# Editing a minibinder against an allophanate hydrolase C-terminal domain-containing protein

The target is an allophanate hydrolase C-terminal domain-containing protein, or possibly one domain of it: MSHDTVLMFVNGQAMSGGPLNDALASARFVGPVRTAPGYRFFSFGDVFPGLAPVRDGGWSVPGEVYEVTYAELRDKLLPREPAELELSVIELEDGRGALSMVCRSYPGSGGQAREITAPGGWREHLGEPAGSR

The starting design is an 80-residue minibinder: MSTQTYKQLEVIAFAFNQVVRYEDSDSEEAQIVADILIEILEGDESEEEMKEKIQEYIDEFEAEDEDEAAEILKELRKKL

The two are predicted to dock like this:
């Protein structure tokens, strides 16, 4: 029941075109995908985002799935992830599980992070605002 | 090809969170534990064989007084 790769969902800095995507240069790109509708999505200073699983009020957050080896995960991706996030299991909209970085604690109303409501997720949140004119 | 169950994914996530969050994650001990975890995860072992192999490493680390490395593997074994 072992495999040499695992699905990794990324929806922030590591996505195609993002500043950490080079960490996935050797990984097989599986494609764009959305989470199941059980997540909310938060921006940390518009530098990186984080998923938060919720029992209600969630949505299907867009991102990308890659097949990564365990060595790539340990050596290339995880060391560059922010301390506010931790590796966890998420559900994709087709029911498959994948690894992803999620908020270590729910941001809540504490003010550390701001909720992202843009339907296109991180790219829309950063790339679509007034600066696209 | 990835076909891991949710339980298997939870074990993988837990294991790598332990190694990455290890205070001396750049230490040789942390890297050795991470290499062992990868070897186990890449193997064709059943869940029971994985537990046995993990226990063997735990015993070796304890015999070498590498208690922190042994504790990481003990936490992994509990998750299985």
């Amino acid at each position: 029941m072992s495999h040499d790769t695992v699905l990794m969902f990324v929806n922030g800095q590591a996505m195609s075109g993002g500043p950490l995507n080079d960490a996935l240069a050797s990984a097989r790109f599986v494609g764009p995908v959305r989470t199941a509708p059980g997540y909310r999505f938060f921006s940390f200073g518009d530098v990186f985002p984080g998923l938060a699983p919720v029992r209600d009020g969630g949505w299907s957050v867009p991102g990308e799935v890659y097949e990564v080896t365990y060595a790539e995960l340990r050596d290339k991706l995880l060391p560059r992830e922010p301390a506010e996030l931790e590796l966890s299991v998420i559900e994709l909209e087709d029911g498959r599980g994948a690894l992803s970085m999620v908020c270590r604690s729910y941001p809540g109303s504490g003010g550390q992070a701001r909720e992202i409501t843009a339907p296109g997720g991180w790219r829309e949140h950063l790339g679509e605002p007034a600066g696209s004119r | 090809m990835s076909t891991q169950t949710y339980k298997q994914l939870e074990v993988i996530a837990f294991a790598f969170n332990q190694v990455v969050r290890y205070e001396d994650s750049d230490s040789e001990e942390a890297q050795i534990v991470a290499d062992i975890l990868i070897e186990i995860l890449e193997g064709d072992e059943s869940e029971e064989e994985m537990k046995e192999k993990i226990q063997e490493y735990i015993d070796e680390f304890e015999a070498e007084d590498e208690d922190e490395a042994a504790e990481i593997l003990k936490e992994l074994r509990k998750k299985l």

The site spans a target helix carrying Y70, R74 and L78, strands carrying L87, V89 and G97, and the target's N-terminal segment. All structures here are computed, and every verdict on binding is a prediction from a modelled interface, not a measurement.

Each design is built on and compared with the reference, meaning the best design so far. Replacements are always in the binder.

## V20M+A34E

Binder V20 rests on target L78, and binder A34 on target R74. V20M+A34E is predicted to impair binding, so the starting design remains the reference.

The methionine also reaches target P79. The glutamate forms a salt bridge with target R74, but binder D35 loses its own, so the new pairing may merely displace an existing one.

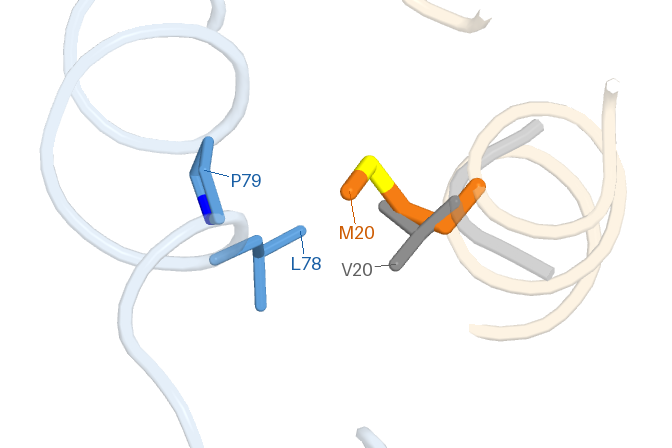
V20M beside target L78 and P79, with the old side chain gray, the new one orange and target residues blue. Dashes in these pictures mark polar contacts in a single prediction; a bond that most other predictions lack is treated as absent in the text.

## E10K+I12N

In the binder's first helix, E10 touches target V89 and I12 lies against target Y70. The predicted binding call is a loss, and the pair is dropped.

Lysine still meets target V89, while asparagine only grazes target Y70. Lost hydrophobic packing is a plausible cause, though the charge reversal may contribute.

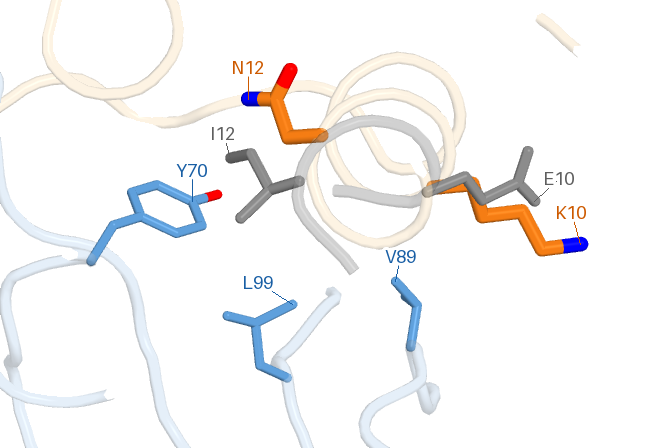
I12N and E10K with target Y70, V89 and L99.

## L80I

L80, the binder's last residue, has no lasting contact with the target. The L80I variant's predicted binding is stronger than the reference's, and it becomes the new reference.

Isoleucine also sits away from the interface, so the contacts do not explain the gain.

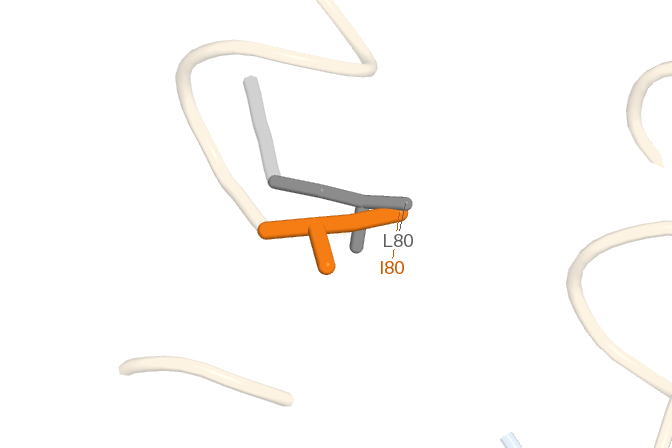
L80I, with no target residue near enough to draw.

## Y6V

Binder Y6 lies against target V89, E91, R96 and G97, and hydrogen-bonds to the target backbone from G95 to G97. Y6V is expected to weaken binding and is not kept.

Valine holds none of these contacts, apparently being too short to reach the strands.

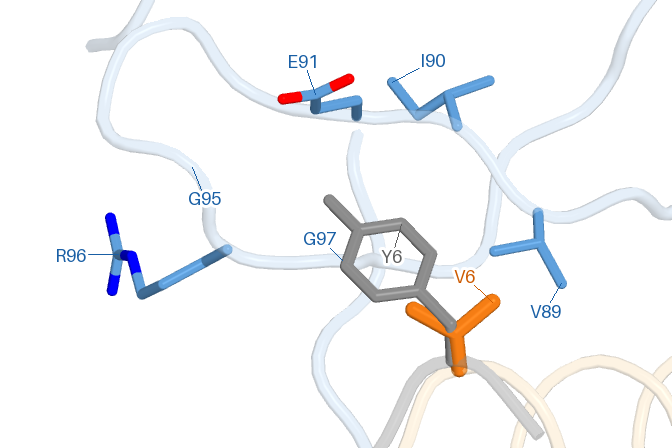
Y6V with target V89, E91 and G95 to G97.

## Q4L+Y6F

Binder Q4 touches target H3 and hydrogen-bonds to the backbone of target T5, while binder Y6 sits on the strands. The computed call is a loss, leaving the reference unchanged.

Phenylalanine preserves the ring packing and leucine meets target V6, but both positions lose their hydrogen bonds. Packing alone seems insufficient, though the cost cannot be split between the replacements.

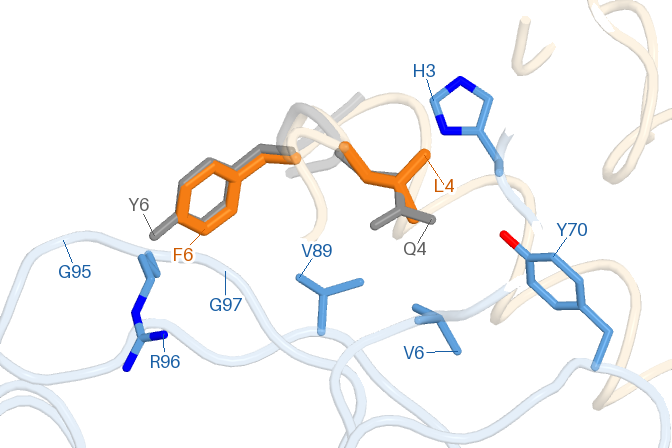
Y6F and Q4L with target H3, V6, V89 and G95 to G97.

## Q4L+Y6N

The same two hydrogen-bonding binder residues change, now with asparagine at position 6. This variant's modelled binding is far weaker than the reference's, and it is discarded.

Asparagine only brushes target G97, and the binder shifts position. Since Q4L is common to both designs, the steeper fall points to the value of an aromatic ring at position 6.

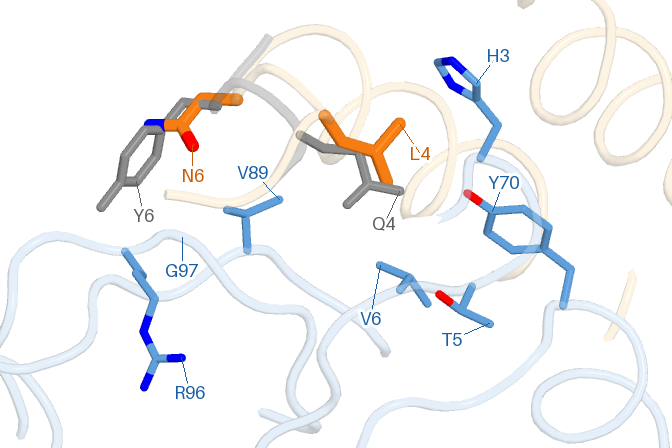
Y6N and Q4L with target T5, V6, V89 and G97.

## Q4P+E10R

Binder Q4 bonds to the backbone of target T5, and binder E10 leans on target V89. Q4P+E10R is predicted to impair binding severely, so the reference stands.

Proline touches target H3 but cannot supply glutamine's hydrogen bond, which may explain part of the drop. Arginine retains the contact with target V89.

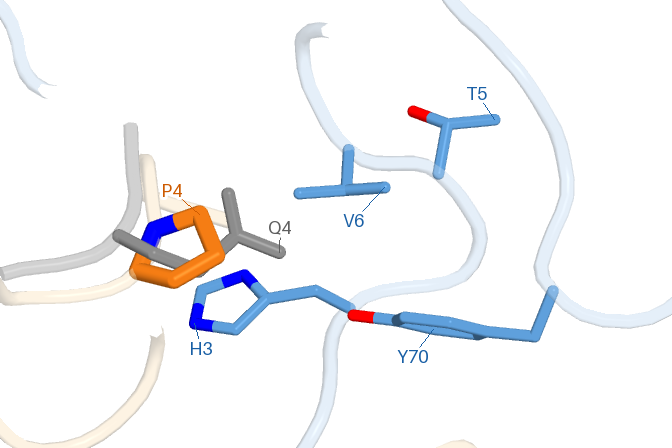
Q4P with target H3, T5, V6 and Y70.

## V19K+V20Q

Binder V19 and V20 contact target R74 and L78, respectively. The binding call is a predicted loss, and neither replacement is kept.

Lysine stays against target R74, bringing like charges together, and glutamine trades packing on target L78 for a hydrogen bond to its backbone. Either could be a poor exchange.

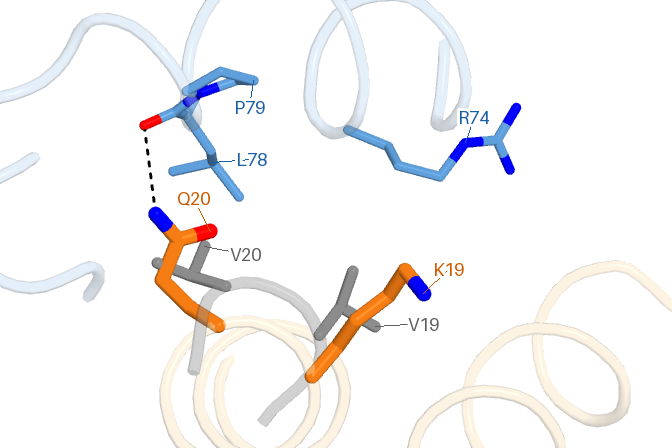
V20Q and V19K with target R74, L78 and P79.

## M1A+S2F

At the binder's tip, M1 touches target E67 and S2 hydrogen-bonds to target H3. This variant is expected to bind more weakly than the reference and is set aside.

Alanine makes little contact, while phenylalanine lies against target H3 and forms a backbone hydrogen bond with target M1. These contacts may not repay those given up.

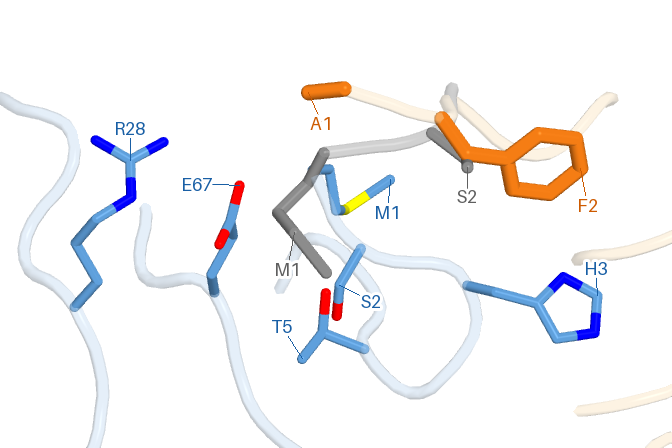
S2F and M1A with target M1, H3 and E67.

## V11H+A13V

Binder V11 hardly reaches target M1, whereas binder A13 sits against target L87. V11H+A13V is predicted to damage binding greatly and is dropped.

The modelled complex is too uncertain for its contacts to be read. Valine might crowd the target strand, but that is conjecture.

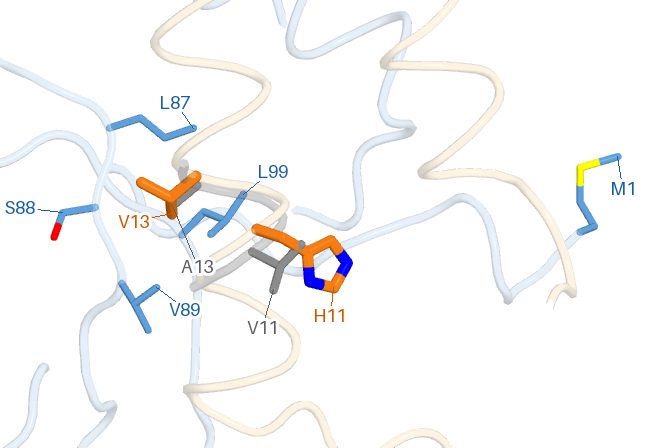
A13V and V11H with target M1, L87, S88 and V89.

## A34Y+L41W

In the binder's second helix, A34 skims target R74 and L41 presses on target Y70. The computed call is a large loss, so the reference holds.

The new tyrosine makes only glancing contacts. Tryptophan touches target H3 and Y70 and hydrogen-bonds to the latter, but binder Q4, E42 and G43 lose contacts. The added bulk may disturb the surrounding fit.

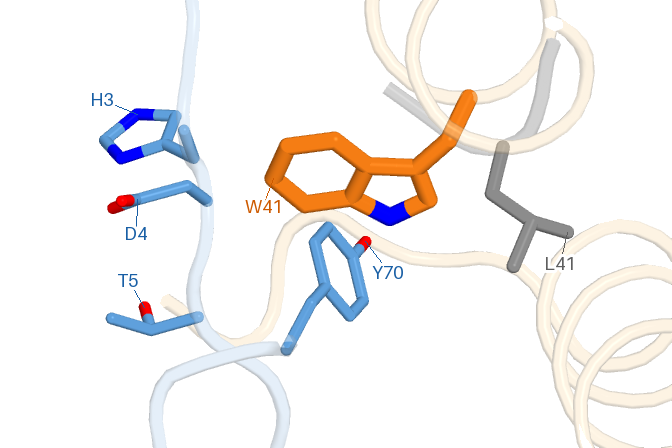
L41W with target H3, D4, T5 and Y70, the old binder laid onto the new pose.

## Q4P

Binder Q4, which contacts target H3 and T5, now changes alone. Predicted binding is weaker than the reference's, and glutamine stays.

The missing hydrogen bond to target T5 is again a likely cause. The drop is smaller than with Q4P+E10R, suggesting that E10R adds its own cost there.

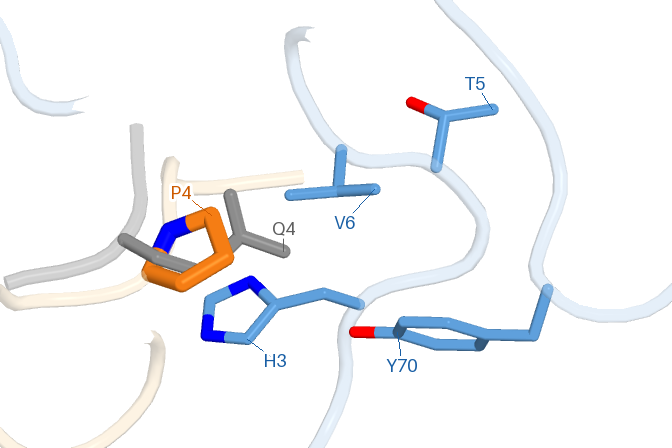
Q4P beside target H3, T5, V6 and Y70.

## L9I

Binder L9 nestles among target V89, G97 and L99. L9I is predicted to reduce binding and is not carried forward.

Isoleucine additionally touches target V6 and A98, yet binder Y6 loses its hydrogen bond to target G97. Branching nearer the backbone may nudge that tyrosine out of place.

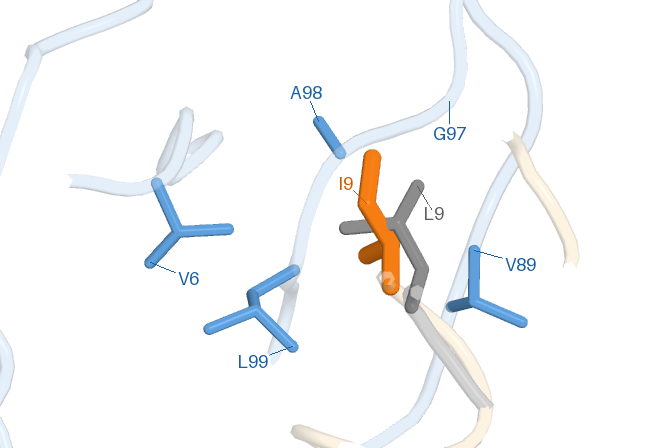
L9I with target V6, V89 and G97 to L99.

## L41F+G43S

Binder L41 meets target Y70, and binder G43 makes backbone hydrogen bonds with target M1 and S2. The predicted call is a gain, and both replacements join L80I in the reference.

Phenylalanine stays on target Y70, which now also hydrogen-bonds with binder Q4. Serine gives up glycine's bonds. Contact between the aromatic rings may help, though neither replacement is tested alone.

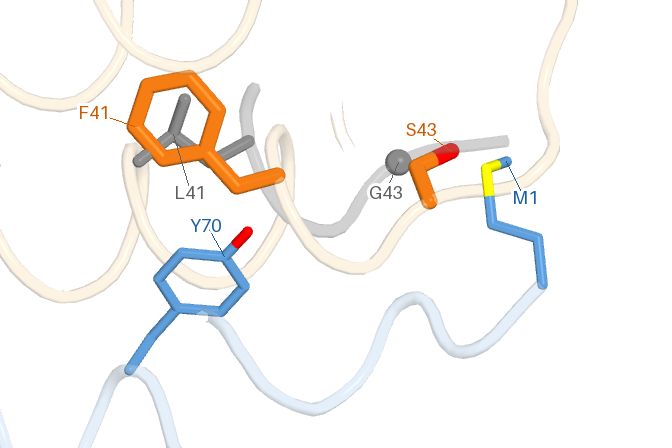
L41F and G43S with target M1 and Y70.

## M1S+A34G

Binder M1 now only brushes target S2, L7, E67 and R96, and binder A34 rests on target R74. This variant's modelled binding is stronger than the reference's, so both replacements are kept.

Serine forms a backbone hydrogen bond with target S2. Glycine scarcely meets target R74, while binder F16 regains contact with it. A better-seated tip or extra room near the arginine could be responsible.

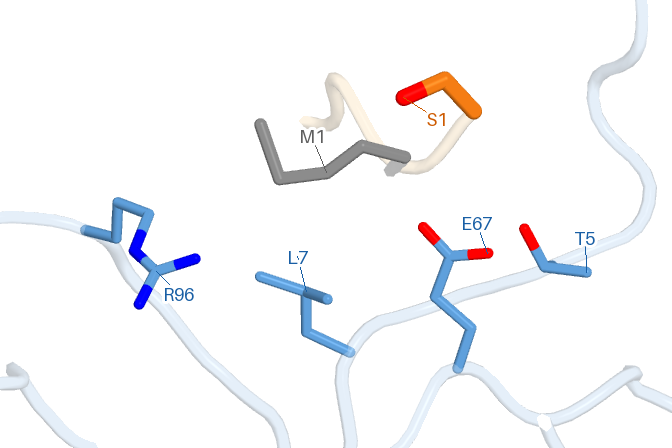
M1S with target T5, L7, E67 and R96.

## A13K+S25A

Binder A13 touches target L87 and S88, while binder S25 has no consistent target partner. A13K+S25A is expected to make little difference to binding, and the reference stays.

Lysine lies along target S88 and V89, perhaps flexible enough to fit without adding much. Position 25 remains off the interface.

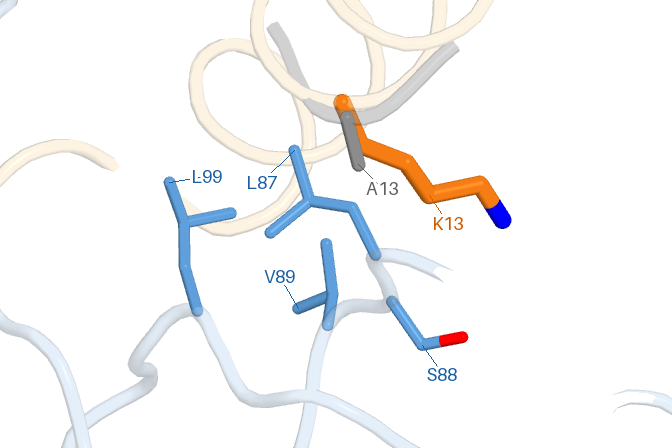
A13K with target L87, S88, V89 and L99.

## The resulting design

The best design is M1S+A34G+L41F+G43S+L80I: SSTQTYKQLEVIAFAFNQVVRYEDSDSEEAQIVGDILIEIFESDESEEEMKEKIQEYIDEFEAEDEDEAAEILKELRKKI

It is predicted to bind far better than the starting design, and its interface is modelled with confidence.

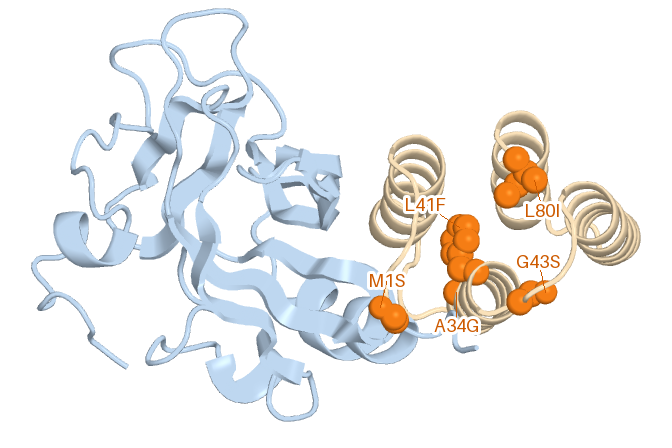
The final complex, with the target pale blue, the binder pale orange and side chains that differ from the start as orange spheres.

## What this target wants

On the target's strands, the predictions favor tyrosine at binder position 6, for ring packing and hydrogen bonds to the backbone, with leucine at 9. They also favor glutamine at 4, which bonds to target T5 and Y70. Binder N17 bonds to the backbone of target L87, though it is never varied.

Against the target helix, the favored design presents hydrophobic I12, F16, V20, I38 and F41, with binder D35 pairing with target R74. Small residues at binder positions 1 and 34 do well together.

The predictions argue against losing the ring at 6, or placing proline at 4 or isoleucine at 9. Paired replacements add more tentative warnings against positive charge at 10, polar residues at 12 and 20, larger side chains at 34 and tryptophan at 41.